Designing an antibody Fv against the SCAN box of SCAN domain-containing protein 1

The binder covers a largely helical surface on the SCAN box domain of bovine SCAN domain-containing protein 1, where polar and hydrophobic side chains lie beside an arginine-rich stretch.

Target sequence: RQRFRQFRYQDAAGPREAFRQLRELSRQWLRPDIRTKEQIVEMLVQEQLLAILPEAARARRLRRRTDVRITG

Starting Fv: VH: QITLKESGPTLVKPTQTLTLTCTVSGFILEIKDIHWIRQPPGKALEWLGVIDYDDKKFYNAAFMSRLTITKDNSKNQVVLTMNNMDPVDTATYYCARDDFVNFDLEYWGQGTLVTVSS VL: DIQMTQSPSSLSASVGDRVTITCKASQDIEKYLAWYQQKPGKAPKLLIYDASNRYTGVPDRFSGSGYGTDFTFTISSLQPEDIATYFCQQDDDGQLTFGQGTKLEIK

Structure prediction before any mutation:
């Protein structure tokens, strides 16, 4: 997931190589070999939801992810 | 149908390690956050910790030296390990799923009572 | 940690009564407070989220209000099936903390 989202065009030697790398990254992330179509759809929905969350909700998720040092 | 179910030993001796398994169905564990909560008999709920969708773990500071939460997405299982059990750790242990957005505990398992005694 | 102080600890009321339970947070938690119902021998059920929103399937007699540090949970007309312990919970700082609970009994 992280590697798929962080991929940049400049990381590849052209459109064909970019497509190949993105295909491999997406297969590693989504695992269509072991997941159903509905499971993959649900993963994509949650990925998009995370990307569009309101600033307040995003800030709350970030506080939880950084609270490890504060809480322990 | 979304379900969570706790399983593991119901009796543990002092100093032993408790291992509880939360088995989930009806959703993809990999993209959801799973919490562990306990309730001593007649007392308030105590949050123990969470493992999030990104495999990050957050623990209640009061318990963090004794807790480990892990998950196996392929088995739909989340595992709680709690070291050095004491009679005061006697409680009903629950696993629960939050809403990814709101952190409200929407779905709870039925709970399992763990008794710690000699 | 954010501490939740809930009052009263126990409450006895008659069917049809209006019941009010309060929670006070040790810090400003904005609207990020939930209310749960727990019947004997059962897991808690979510009733109210974000201080005032009823969860799906929750009867209209249950309501919540508040913002910041002071929160109120109300049952407008108590029913026999509402015998339970009620808890508030905050989730603003990533550490979930619960109030000590209010045990509600019918006279």
């Amino acid at each position: 997931r992280q590697r798929f989202r962080q991929f940049r065009y400049q990381d590849a030697a052209g459109p064909r190589e970019a497509f190949r790398q993105l295909r491999e990254l997406s297969r590693q992330w989504l695992r269509p070999d072991i997941r159903t179509k509905e499971q993959i759809v649900e993963m994509l929905v949650q990925e998009q939801l995370l990307a569009i969350l309101p600033e307040a909700a995003r800030a709350r998720r970030l506080r939880r992810r950084t609270d490890v040092r504060i809480t322990g | 149908q979304i379900t969570l179910k706790e399983s593991g030993p119901t009796l543990v001796k002092p100093t032993q390690t408790l291992t509880l398994t939360c088995t989930v169905s009806g959703f993809i564990l990999e993209i959801k956050d799973i919490h562990w909560i306990r309730q001593p008999p007649g007392k308030a709920l105590e949050w123990l910790g969470v493992i999030d969708y990104d495999d990050k773990k957050f623990y209640n500071a009061a318990f963090m030296s004794r807790l480990t939460i892990t998950k196996d997405n392929s088995k739909n299982q989340v595992v709680l390990t709690m070291n050095n059990m004491d009679p005061v750790d006697t409680a009903t242990y629950y696993c629960a799923r939050d809403d990814f957005v709101n952190f409200d505990l929407e779905y709870w398992g039925q709970g399992t009572l763990v008794t710690v005694s000699s | 940690d954010i501490q939740m102080t809930q009052s009263p600890s126990s409450l006895s009321a008659s069917v049809g009564d209006r019941v009010t339970i309060t929670c006070k947070a040790s810090q400003d938690i904005e609207k990020y407070l939930a209310w749960y119902q727990q019947k004997p021998g059962k897991a808690p059920k979510l009733l109210i989220y974000d201080a005032s929103n009823r969860y799906t399937g929750v009867p209209d007699r249950f309501s919540g209000s508040g913002y910041g540090t002071d929160f109120t949970f109300t049952i407008s007309s108590l029913q026999p099936e509402d015998i339970a312990t009620y808890f508030c919970q905050q989730d603003d700082d990533g550490q979930l903390t619960f109030g000590q609970g209010t045990k509600l009994e019918i006279k």

All structures here are computed, and every statement about binding is a prediction from a modelled interface, not a measurement. Binder residues are marked heavy or light and numbered sequentially along each chain.

1. The first mutant changes heavy V to Q at position 50 and K to Y at 57 in CDR-H2, and N to E at 102 in CDR-H3. The starting design has no reliable placement on the target, so its contacts are unknown. Predicted binding stays about the same. The mutant also lacks a dependable pose and is dropped.

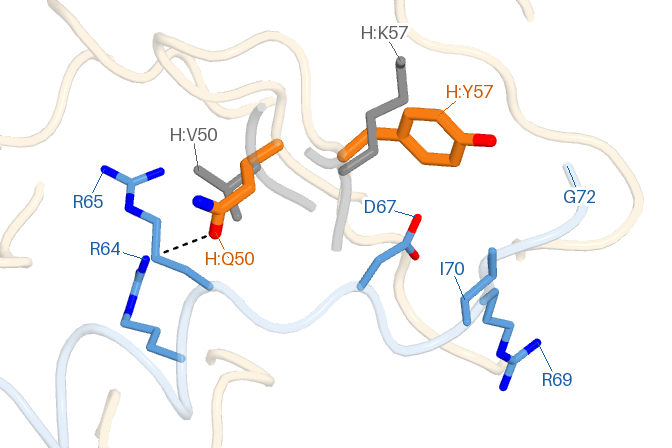
Heavy V to Q at 50 and K to Y at 57, with old side chains gray, new ones orange, and target residues including R64, R65 and D67 blue. Dashes in these pictures mark polar contacts in a single prediction; some don't hold up in repeat predictions, and the text doesn't count them.

2. Heavy F, with no assignable contacts, changes to P at position 100 in CDR-H3. The modelled interface is essentially no better or worse. Placement remains uncertain, and the starting design stays.

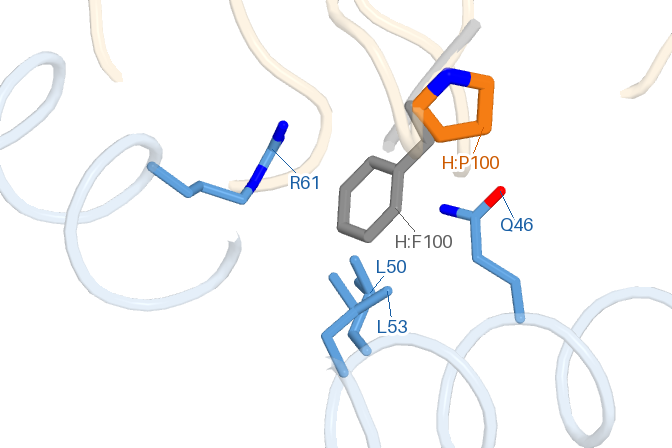
Heavy F to P at 100, with target Q46, L50, L53 and R61.

3. Heavy I changes to Q at position 31 and D to Q at 33 in CDR-H1, and Y to H at 53 in CDR-H2. None has known partners. The mutant is predicted to bind worse and is discarded. Without a trustworthy pose, contacts cannot explain why.

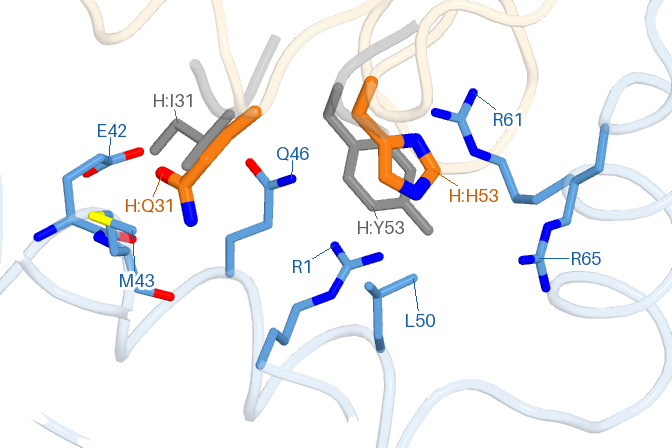
Heavy I to Q at 31 and Y to H at 53, with target E42, M43, Q46 and R61.

4. Heavy I changes to V at position 28 (CDR-H1), heavy F to N at 58 (CDR-H2), and light D to Y at 92 (CDR-L3), again from unknown contacts. The modelled interface improves, making this the best design so far. A pose emerges: heavy V28 rests against target R35, Q39 and M43, heavy N58 grazes target R64 and D67, and light Y92 forms a backbone hydrogen bond with target R63. Any of the three could be responsible.

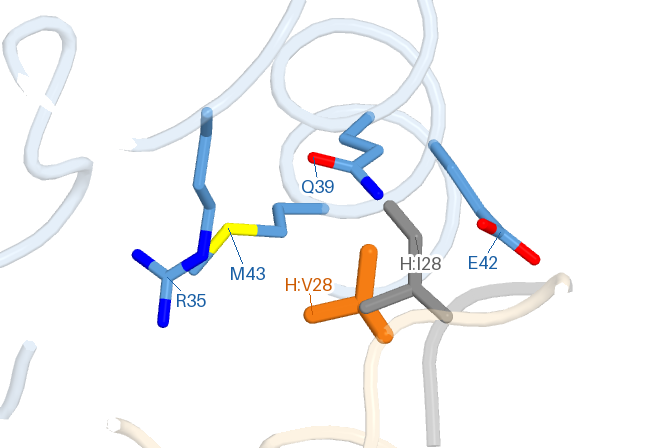
Heavy I to V at 28, with target R35, Q39, E42 and M43.

5. Y changes to D at both heavy position 53 and light position 32 (CDR-L1). The heavy tyrosine lies against target L50 and R61, the light one against target R60. Predicted binding hardly moves, so neither change is kept. Heavy D53 forms salt bridges with target R1, R61 and R65, and light D32 with target R60 and R63. Losses may offset these, including the bridge from heavy D33 to target R61.

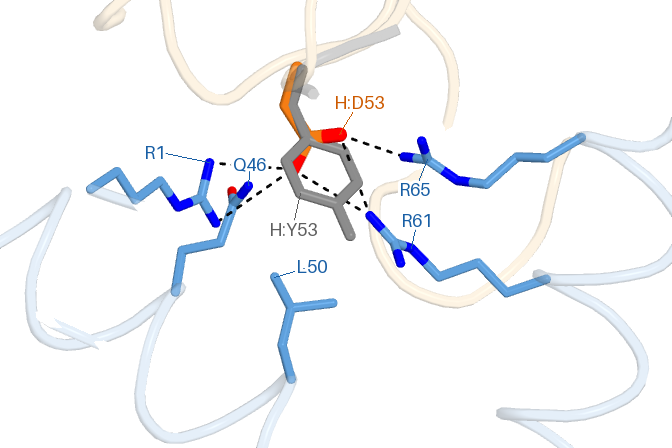
Heavy Y to D at 53, with target R1, L50, R61 and R65.

6. Heavy K changes to R at position 32, D to F at 52, and F to V at 100. Heavy K32 skims target E42 and Q46, heavy D52 pairs with target R65, and heavy F100 covers target Q46, L49, L50 and R61. Together the changes are predicted to strengthen binding slightly and are kept. Heavy R32 makes a salt bridge to target E42 and a hydrogen bond to Q46, perhaps outweighing losses elsewhere: heavy F52 merely leans on target R65, and heavy V100 on target Q46.

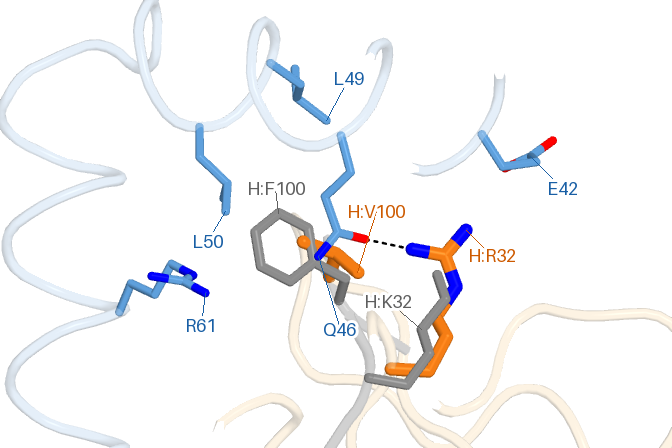
Heavy F to V at 100 and K to R at 32, with target E42, Q46, L50 and R61.

7. Heavy F changes to G at position 103 in CDR-H3, removing a ring that contacts target R60, R61 and R64. The modelled interface improves slightly, and the glycine stays. It only brushes target R64, so new contacts do not explain the gain; the loop may settle more easily without the bulk.

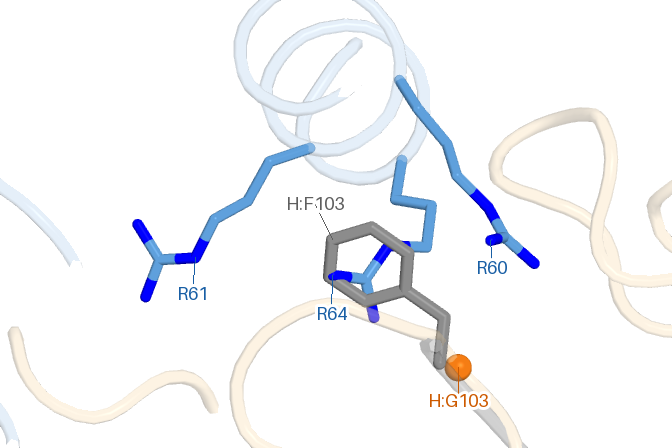
Heavy F to G at 103, with target R60, R61 and R64.

8. Light Y changes to D at position 32, and light D to Q at 91 (CDR-L3). Both old residues meet target R60, by packing and by a salt bridge respectively. This mutant is predicted to bind slightly better and is carried forward. Light D32 pairs with target R60 and R63, while light Q91 lies along target R64. Relocating a negative charge may suit these arginines better than simply adding one.

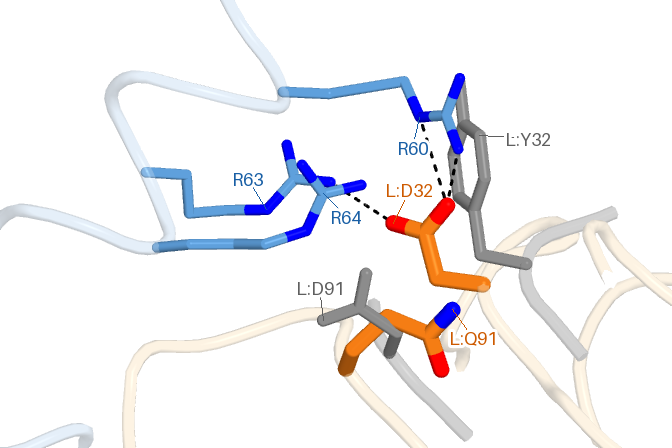
Light Y to D at 32 and D to Q at 91, with target R60, R63 and R64.

9. Heavy F changes to Q at position 52, and heavy N to W at 102. The phenylalanine rests on target R65; the asparagine has a backbone hydrogen bond to target R64. The modelled interface deteriorates, and both changes are dropped. Those contacts persist, and heavy Q52 adds a hydrogen bond to target R65, but heavy D54 loses its salt bridge there. That loss or tryptophan's bulk may contribute.

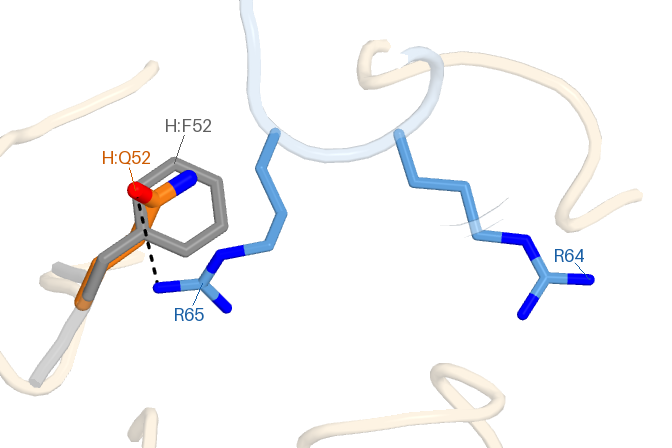
Heavy F to Q at 52, with target R64 and R65.

10. Heavy V changes to P at position 100, light E to D at 30 (CDR-L1), and light D to Y at 32. The valine contacts target Q46, L50 and R61; light E30 grazes target R60 and R63, which light D32 bridges. Predicted binding is about level, so the best design so far stands. Proline bonds through its backbone to target R61 and R64, light D30 has no stable partner, and light Y32 rests on target R60. A salt bridge from heavy D98 to target R64 may help replace those lost.

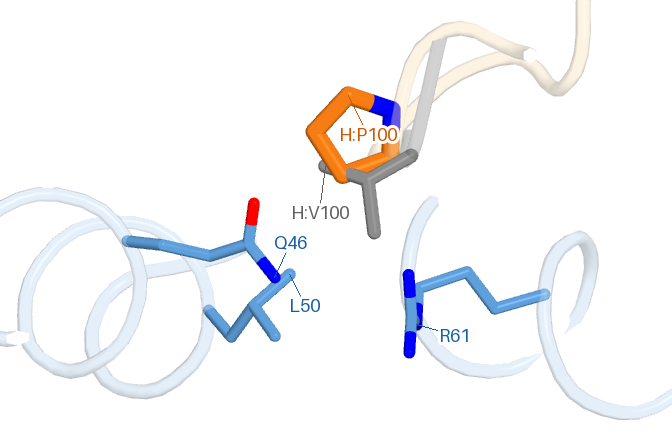
Heavy V to P at 100, with target Q46, L50 and R61.

11. Heavy Y changes to D at position 53, and light E to D at 30. The tyrosine now lies against target R65, while the glutamate skims target R60 and R63. The pair is predicted to strengthen binding and is kept. Heavy D53 takes over the salt bridge to target R65 from heavy D54, and light D30 only brushes target R60. Heavy R32 trades its bridge to target E42 for a hydrogen bond to Q46. Aspartate may fit better than in mutant 5 because neighbouring heavy position 52 is no longer acidic.

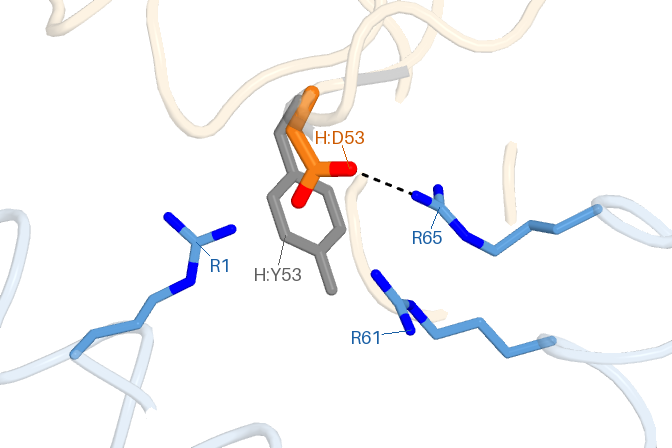
Heavy Y to D at 53, with target R1, R61 and R65.

12. Heavy R changes to Y at position 32, D to R at 53, and V to P at 100. The old residues engage, respectively, target Q46; R65; and Q46, L50 and R61. The mutant is predicted to bind worse and is set aside. Heavy Y32 hydrogen-bonds to target E42, and proline loses target L50. Heavy R53 pairs with target E47 but approaches target R61, where repulsion is a plausible cost.

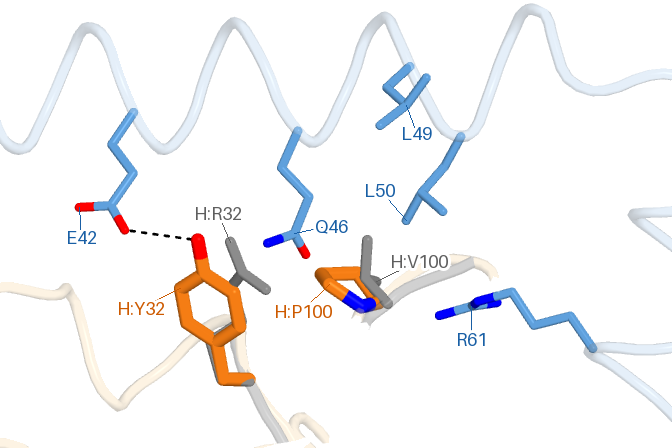
Heavy V to P at 100 and R to Y at 32, with target E42, Q46, L50 and R61.

13. In CDR-L3, light Q changes to D at position 91, and G to Q at 94. The glutamine rests on target R64; the glycine scarcely reaches target R63 and R64. The changes are predicted to weaken binding and are not kept. Light D91 pairs with target R60, and light Q94 bonds to the target R63 backbone and contacts target R64, T66 and V68. These gains leave the decline unexplained, although heavy V101 does lose target L49.

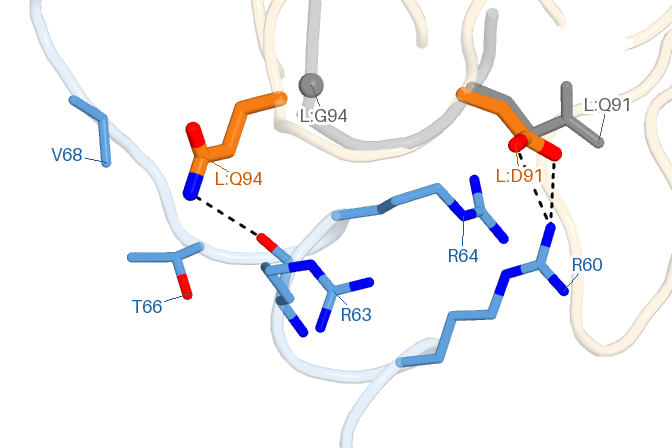
Light G to Q at 94 and Q to D at 91, with target R60, R63, R64 and T66.

14. Heavy D changes to Y at position 33, V to E at 100, and G to D at 103. Beforehand, the aspartate bridges to target R65, the valine contacts target Q46, L50 and R61, and the glycine grazes target R64. The modelled interface deteriorates, so the mutant is dropped. Heavy Y33 hydrogen-bonds to target R61 and R65, and heavy D103 pairs with target R64. However, heavy E100 makes only a backbone bond to target Q46, and heavy V101 loses target L53, suggesting that charge substitutes poorly for packing against the leucines.

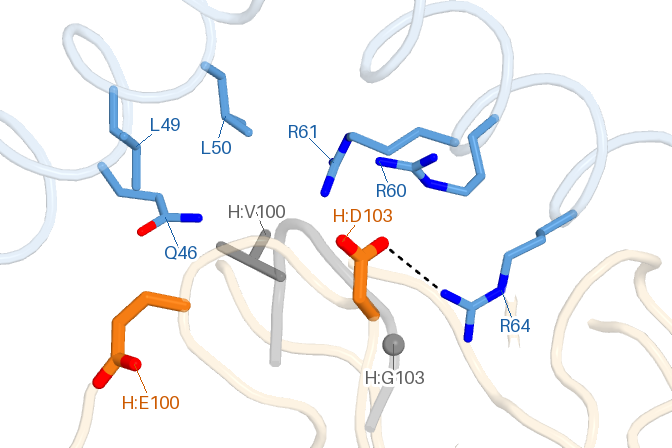
Heavy V to E at 100 and G to D at 103, with target Q46, L50, R61 and R64.

15. Heavy F changes to H at position 27 (CDR-H1), heavy V to H at 28, and light D to Y at 32. The phenylalanine skims target E42, the valine nestles against target Q39, E42 and M43, and the aspartate pairs with target R60. This mutant is predicted to bind far worse and is discarded. Heavy H27 makes only glancing contacts, heavy H28 retains just target E42, and heavy I31 loses target E42, M43 and Q46. Light Y32, resting on target R60, is tolerated in mutant 10, so disruption of CDR-H1 is the likelier cause.

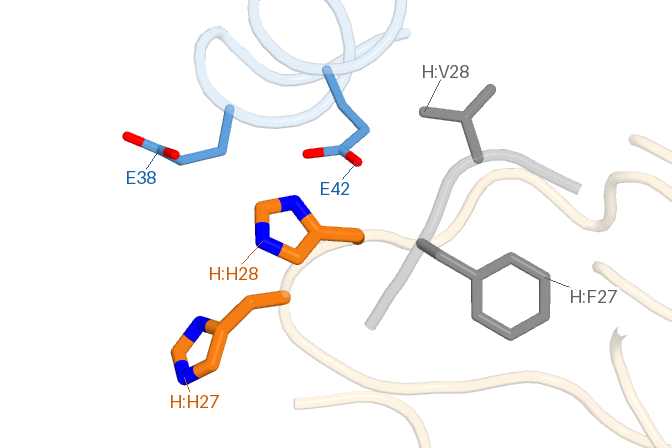
Heavy V to H at 28 and F to H at 27, with target E38 and E42 and the old binder laid onto the new pose.

16. Heavy D changes to Y at position 53, heavy G to L at 103, and light Q to N at 91. The aspartate pairs with target R65; the glycine brushes target R64, against which the glutamine packs. The set is predicted to weaken binding and is left behind. Heavy Y53 contacts target L50 and R61, while heavy L103 and light N91 meet target R64. Target R65 loses salt bridges from heavy positions 33 and 53, which a regained bridge from heavy D54 may not repay.

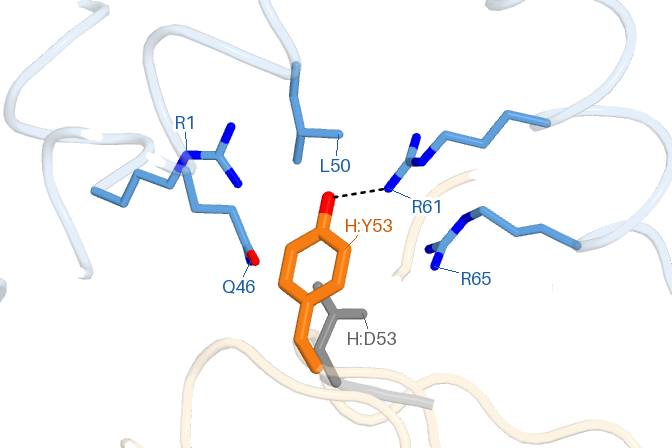
Heavy D to Y at 53, with target L50, R61 and R65.

17. Heavy F changes to R at position 27, heavy V to H at 28, and light Y to W at 92. The phenylalanine grazes target E42, the valine sits against target Q39, E42 and M43, and the tyrosine against target R63. The modelled interface deteriorates sharply, and nothing is kept. No reliable pose remains. Both large declines share histidine at heavy 28, suggesting a poor fit, but both also remove heavy F27.

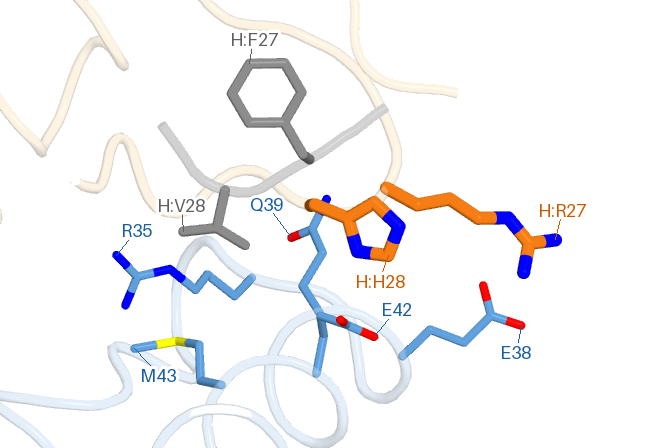
Heavy V to H at 28 and F to R at 27, with target R35, Q39, E42 and M43.

The best design overall is mutant 11, which also carries the changes from mutants 4, 6, 7 and 8. It is predicted to bind far better than the start, with moderate confidence in its modelled interface.

Final Fv: VH: QITLKESGPTLVKPTQTLTLTCTVSGFVLEIRDIHWIRQPPGKALEWLGVIFDDDKKNYNAAFMSRLTITKDNSKNQVVLTMNNMDPVDTATYYCARDDVVNGDLEYWGQGTLVTVSS VL: DIQMTQSPSSLSASVGDRVTITCKASQDIDKDLAWYQQKPGKAPKLLIYDASNRYTGVPDRFSGSGYGTDFTFTISSLQPEDIATYFCQQQYDGQLTFGQGTKLEIK

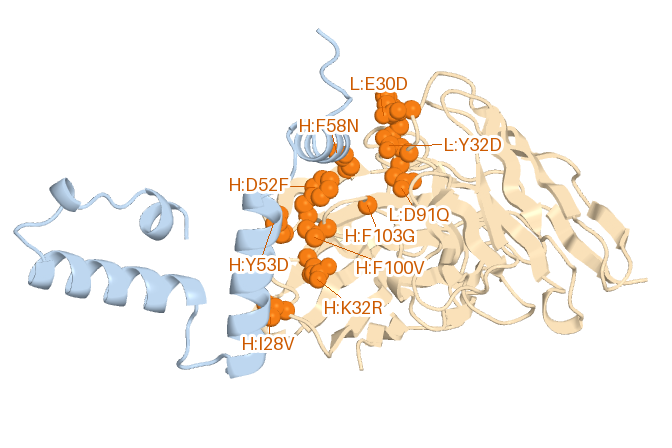
The final complex, with the target pale blue, the binder pale orange, and side chains that differ from the start as orange spheres.

The predictions favor compact hydrophobic side chains at two patches: heavy V28 and I31 against target Q39, E42, M43 and Q46, and heavy V100 and V101 against target L49, L50 and L53. Heavy R32 adds a hydrogen bond to target Q46. The CDR-H3 backbone bonds to target R61 and R64, with glycine slightly preferred over phenylalanine at heavy 103.

Around the arginines, they favor selectively placed acids: heavy E30 for target R35, heavy D33 and D53 for target R65, and light D32 and D50 for target R60. Neutral heavy F52, light Q91 and light Y92 supply packing against target R65, R64 and R63, respectively.

They disfavor replacing heavy F27 and V28 together with large polar residues, positive charge at heavy 53, and trading leucine contacts for extra polar bonds. Because most changes come in groups, these preferences are firmer for the combinations than for any single residue.